# Reading the interface of a minibinder against a SpoIIAA-like protein

The starting design is a 64-residue minibinder that lays two helices against a SpoIIAA-like protein from Maricaulis.

Starting design: MSEKARQFMMRYLREEYADTSARIRSLRKAIKKNKGLTRDALEEELEYHLERLEFVIDEYRALL

Target: MRTYSTSEFEIRIDNGLLEMRSEGPRVSKSGSDGERAFNSLLRSESIRLAAFDIRAADFNFSKVELETRIRYIGRQCRGMPLAFIGRGDQQDQLRTALQVIDKMDGVARAFRSREQALAWLRAQRP

Backbone model:
């Protein structure tokens, strides 16, 4: 298992599963250290499954900005099952993420529990 | 999508394009000044921003 941390993100990799946890206040900003690290690891590791944990983050995104960010994620993770993990008060963000991925013909689910998300992702392995 | 949302998104994407383009120019200059592992890391970062720019262009074109 590998762990990569910045002040805004923690990334864990275990057996082709990438788990990205966002922390703190988030603003719409491209090219962040976390986004670059995520893309670098996708290229350098054999990642087949991804989880995005937003429970420790507070987003100050418009819906349009969030949709654009999720479309970027979906493009980078094309063909991967995706899990989004969020708090009860983040259900609008989770719903938006699932709708965007569905429009891209991707597979995604939302969870309140990290453990349930990882179990579902591991069940997606052939 | 409403026209207001479309115009907001087009402005947002123009800003992303400008920011990404500036990063690419800066990275190309830095690559010229470096060798070895430092240059390899910069070239990897450049590839990320080039791919990002392609995404931004595709998103913008979809709004036209």
């Amino acid at each position: 298992m590998r762990t990569y941390s910045t002040s805004e993100f923690e990334i864990r990799i275990d057996n082709g599963l990438l788990e990205m946890r966002s922390e703190g206040p988030r603003v719409s900003k491209s090219g962040s250290d976390g986004e670059r690290a995520f893309n670098s690891l996708l290229r350098s590791e054999s990642i087949r499954l991804a989880a995005f944990d937003i429970r420790a983050a507070d987003f100050n995104f418009s819906k349009v900005e969030l949709e654009t960010r999720i479309r970027y994620i979906g493009r980078q993770c094309r063909g991967m099952p995706l899990a989004f993990i969020g708090r009860g008060d983040q259900q609008d963000q989770l719903r938006t993420a699932l709708q965007v991925i569905d429009k891209m013909d991707g597979v995604a689910r939302a969870f309140r529990s990290r453990e349930q998300a990882l179990a579902w992702l591991r069940a997606q392995r052939p | 999508m409403s026209e207001k949302a479309r115009q907001f998104m087009m402005r947002y994407l123009r800003e992303e394009y400008a920011d990404t383009s500036a990063r690419i120019r800066s990275l190309r200059k830095a690559i010229k000044k470096n060798k070895g592992l430092t240059r390899d890391a910069l070239e990897e970062e450049l590839e990320y921003h080039l791919e990002r720019l392609e995404f931004v262009i595709d998103e913008y074109r979809a709004l036209l």

On binder helix 1, F8, M9 and Y12 cover the target's V64, E65 and T68. On helix 2, Y48 nestles among target G31, E35, R36 and N39, while F55 lies across target T68, R71, Y72 and R75. All structures and effects on binding here are computed predictions, not measurements. Each mutant is compared with the current lead, the best design up to that point.

## The middle of helix 2

What does the binder swap E51D do?

It improves predicted binding and is carried forward. Aspartate keeps the hydrogen bond to target Q76 and forms a salt bridge with target R75, which binder D58 gives up. Binder D19 also pairs with target K29. The shorter acid may fit this basic patch more neatly.

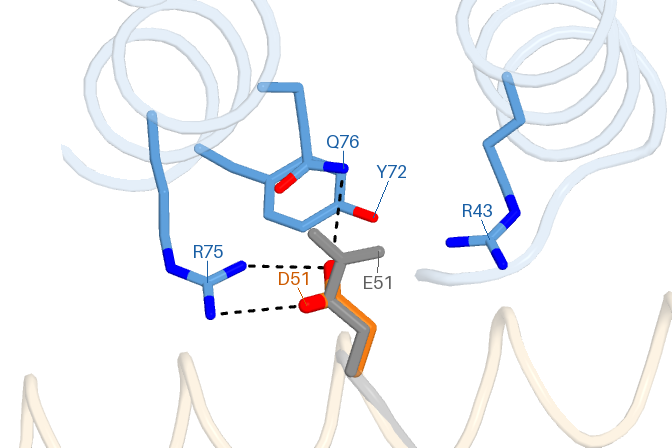
E51D beside target R43, Y72, R75 and Q76, with the old side chain gray, the new one orange and target residues blue. Each close-up shows one of several predicted models, with close polar atoms joined by dashes; the text counts only contacts that most of the models share.

How does Y48N fare?

Predicted binding is greatly reduced, so Y48 stays. The tyrosine rests against target G31, E35, R36 and N39, hydrogen bonding to E35 and the G31 backbone. With asparagine, the binder cannot be placed reliably, probably because a small amide cannot fill the ring's space.

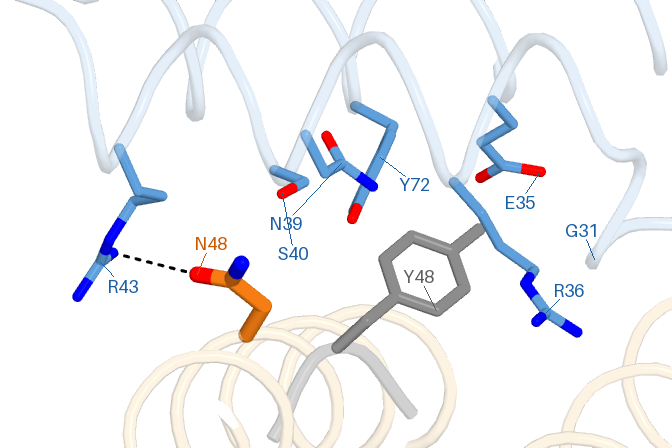
Y48N with target G31, E35, R36 and N39 among its neighbors.

What follows from D51W?

This swap sharply reduces predicted binding and is dropped. Aspartate engages target R75 and Q76, whereas the mutant has no dependable docking position. Tryptophan removes the charge that complements R75 and may also be too bulky.

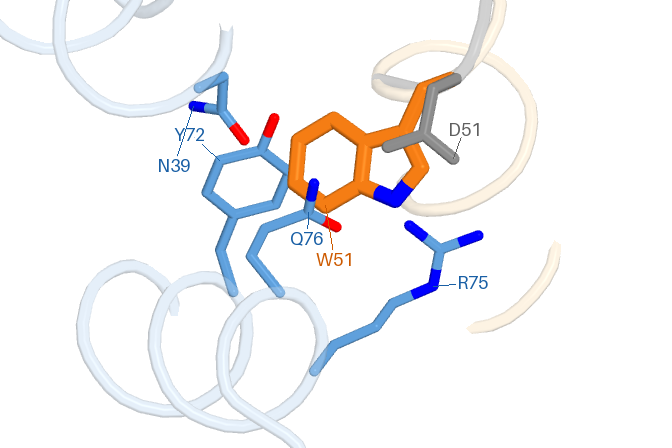
D51W laid onto the earlier design's pose, near target N39, Y72, R75 and Q76.

Does H49S make a difference?

Predicted binding is reduced, and H49 is retained. Histidine only grazes target G31 and R36, and serine makes no lasting contact. Such light contacts do not fully explain the loss.

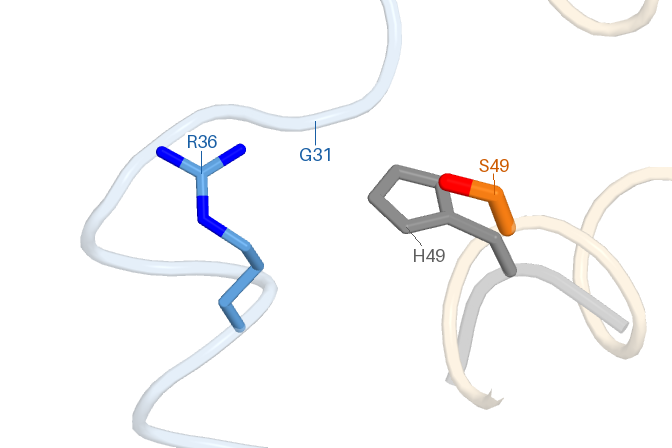
H49S near target G31 and R36.

What happens with Y48Q?

The mutant shows a large reduction in predicted binding and is set aside. In place of tyrosine's packing and its hydrogen bonds to target G31 and E35, there is no trustworthy bound arrangement. With both amides faring badly, hydrogen bonding capacity alone seems insufficient here.

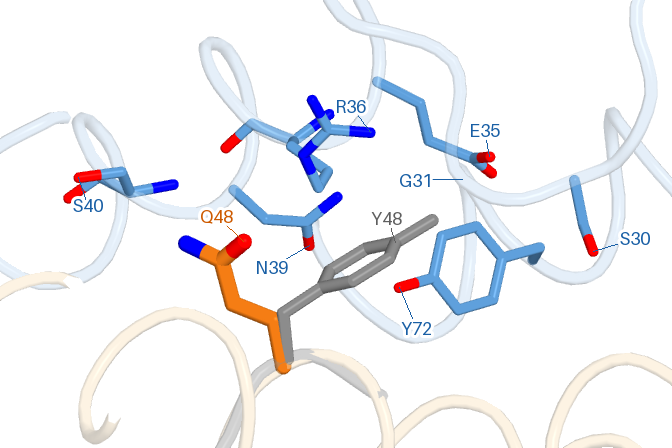
Y48Q laid onto the earlier design's pose, with target residues including G31, E35, R36 and N39.

## Along helix 1

How does A18D compare with the current lead?

Predicted binding is essentially unchanged, and A18 stays. Neither side chain keeps contact with the target, so the added charge has no evident partner there.

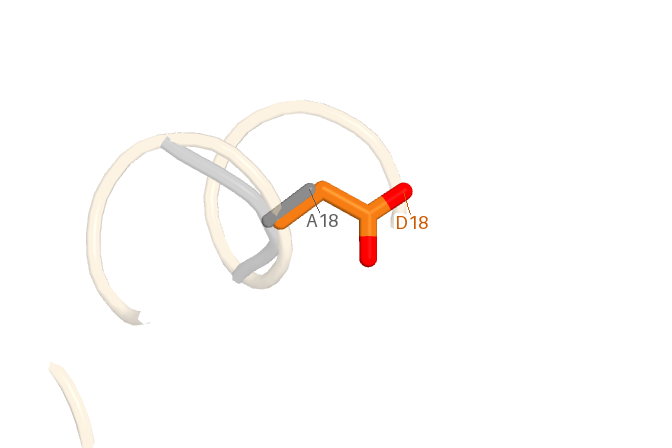
A18D, with no target residue close enough to be drawn.

What is the effect of A5Y?

Predicted binding improves, making this mutant the current lead. Alanine has no stable contact, but tyrosine reaches target V64 and E67 and hydrogen bonds to E67, which plausibly extends the interface. Elsewhere, binder Y12 gains contact with target V64, and binder Y48 and D51 with target Y72.

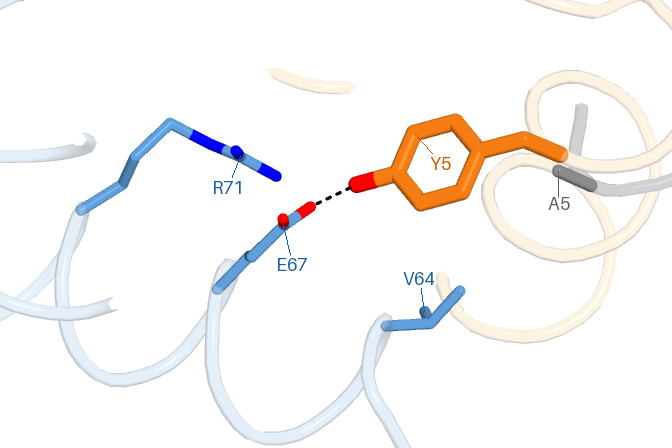
A5Y beside target V64, E67 and R71.

## Around target Y72

What does R52Y do on binder helix 2?

It greatly improves predicted binding and joins the current lead. Like arginine, tyrosine lies against target S30 and Y72, though the salt bridge to target E35 is gone. The hydrogen bond from binder D51 to target Q76 also reappears. A neutral ring may suit this arginine-rich surface better than another positive charge.

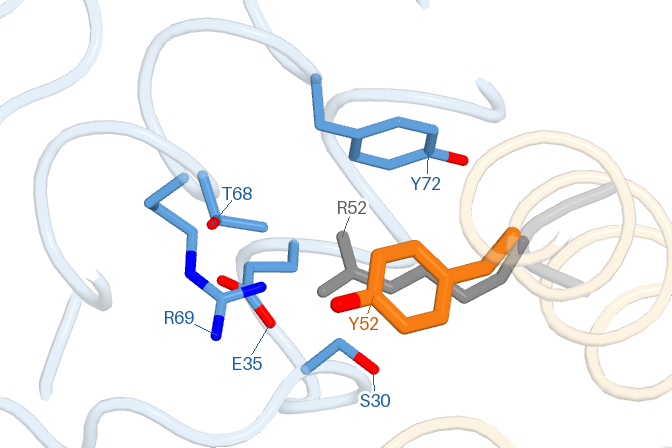
R52Y among target S30, E35, T68, R69 and Y72.

How does F55Y fare, one helical turn along?

Predicted binding is reduced, so F55 remains. Tyrosine keeps the contacts with target T68, R71, Y72 and R75 and adds hydrogen bonding to the target backbone. Other contacts form elsewhere, while binder Y12 loses target V64. These changes do not readily explain the result, though accommodating a hydroxyl in a snug site may carry a cost.

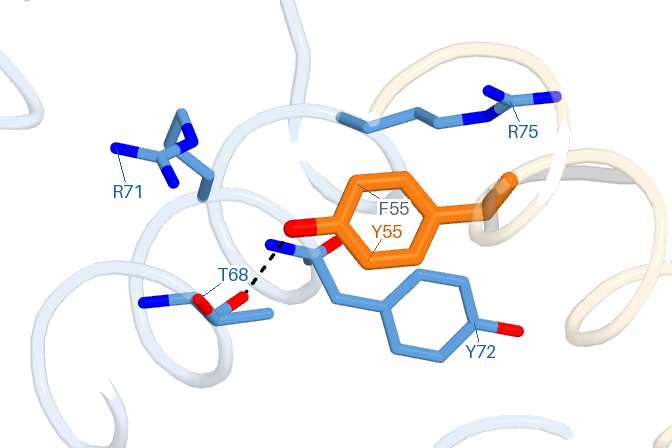
F55Y against target T68, R71, Y72 and R75.

## Helix 1 by target K29 and V64

What comes of E15P?

Predicted binding stays about level, and the swap is not kept. Glutamate has no persistent contact, and proline merely brushes target K29. Binder Y12 and E16 gain contacts with the target's loop at S28 and S30, perhaps offsetting losses that include the hydrogen bond from binder Y5 to target E67.

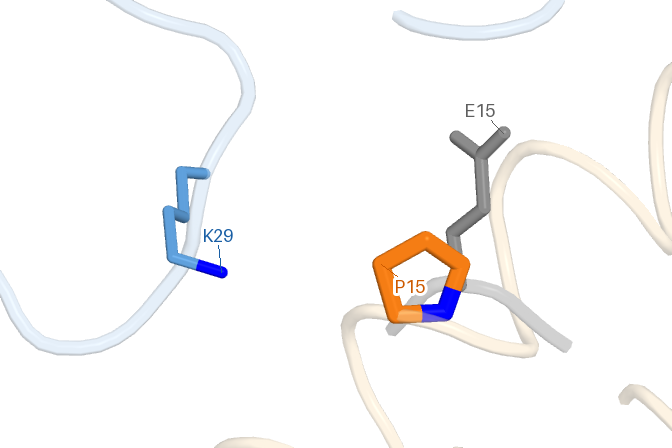
E15P near target K29.

And what of F8E?

Improved predicted binding brings E8 into the current lead. Glutamate leans on target V64 as phenylalanine does, and binder Y5 now reaches target K63. The contacts leave the cause uncertain, but an acid might be welcome near that lysine.

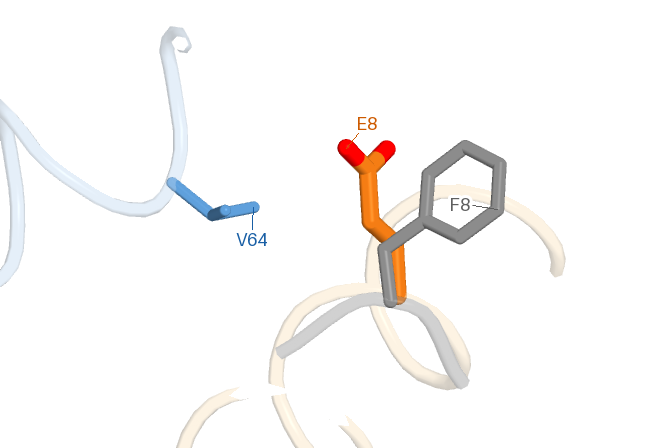
F8E beside target V64.

## The target's R36 and V64 patches

Does E45Q on binder helix 2 alter the prediction?

Predicted binding is much the same, so E45 stays. Both side chains rest on target R36, suggesting that the charge matters little here. The salt bridge between binder D19 and target K29 disappears without apparent cost.

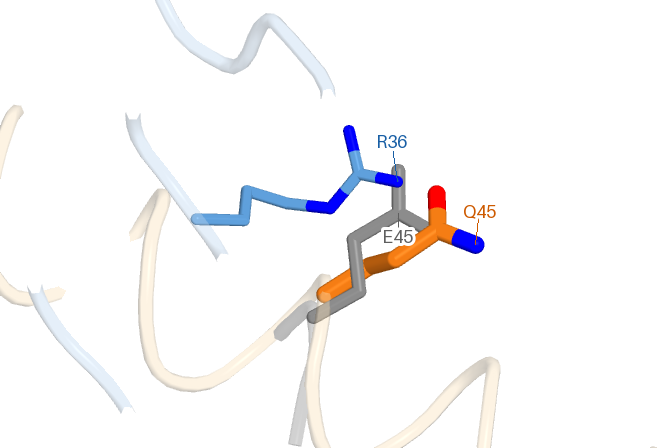
E45Q beside target R36.

What does Y12M do on helix 1?

It reduces predicted binding and is not adopted. Methionine touches target V64, E65 and T68 just as tyrosine does, so the partners alone offer no explanation. A rigid ring may cover them better than a flexible chain.

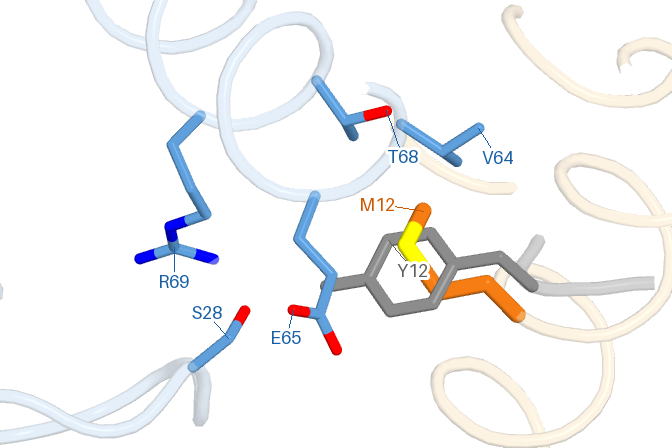
Y12M with target S28, V64, E65, T68 and R69.

How does the nearby M9I swap turn out?

There is no real change in predicted binding, and M9 is retained. Isoleucine takes over methionine's contact with target V64, apparently supplying equivalent nonpolar surface.

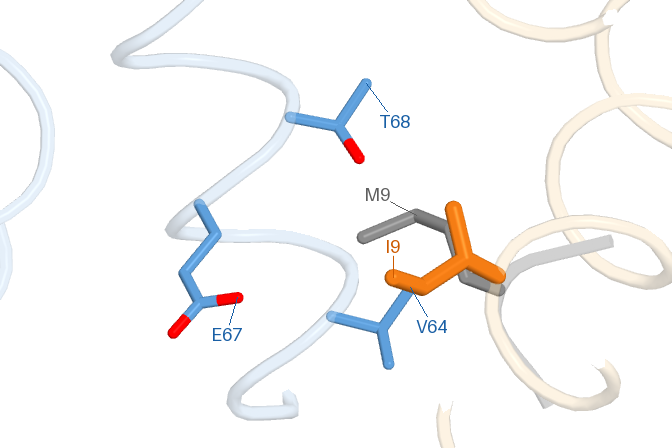
M9I near target V64, E67 and T68.

What happens with E44I on helix 2?

Predicted binding holds steady, and the current lead keeps E44. Isoleucine gives up the hydrogen bond to target S40 and finds no replacement, so that bond seems dispensable. Meanwhile, binder D51 gains a salt bridge to target R43, and binder D19 loses its own to target K29.

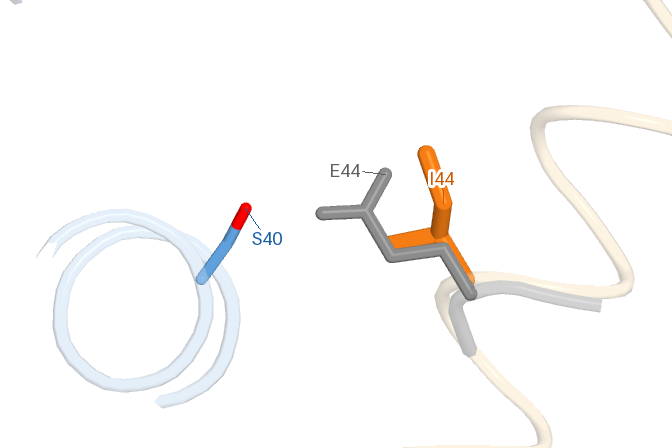
E44I near target S40.

What is the effect of M9V on helix 1?

It leaves predicted binding about unchanged, so M9 stays. Valine also meets target V64, while binder E44 loses its hydrogen bond to target S40. Position 9 appears to accept nonpolar side chains of several shapes.

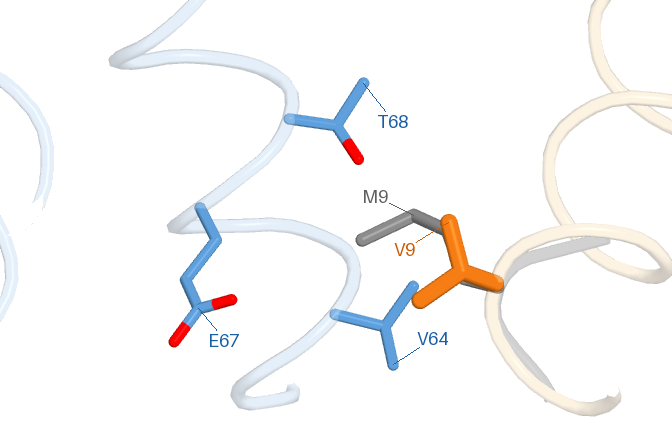
M9V near target V64, E67 and T68.

## The whole interface

The best design overall combines A5Y, F8E, E51D and R52Y. Its predicted binding is greatly improved over the start, and its interface is modelled with confidence.

Its sequence: MSEKYRQEMMRYLREEYADTSARIRSLRKAIKKNKGLTRDALEEELEYHLDYLEFVIDEYRALL

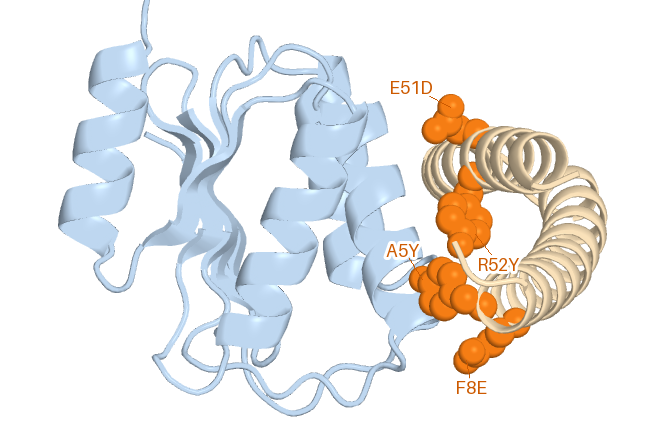
The whole final complex, with the target pale blue, the binder pale orange and side chains that differ from the start as orange spheres.

The predictions favor an aromatic core on binder helix 2: tyrosine at 48 by target G31, R36 and N39, tyrosine at 52 against target S30, R69 and Y72, and phenylalanine at 55 between target T68 and R75. Beside them, they favor a short acid at 51 and histidine over serine at 49. On helix 1, they prefer tyrosines at 5 and 12 and glutamate at 8 around target V64, with methionine, isoleucine or valine serving similarly at 9. Binder positions 15, 18, 44 and 45 tolerate the swaps tried.

The predictions weigh most heavily against an amide at 48 or tryptophan at 51, and they also disfavor adding a hydroxyl at 55 or trading the ring at 12 for methionine.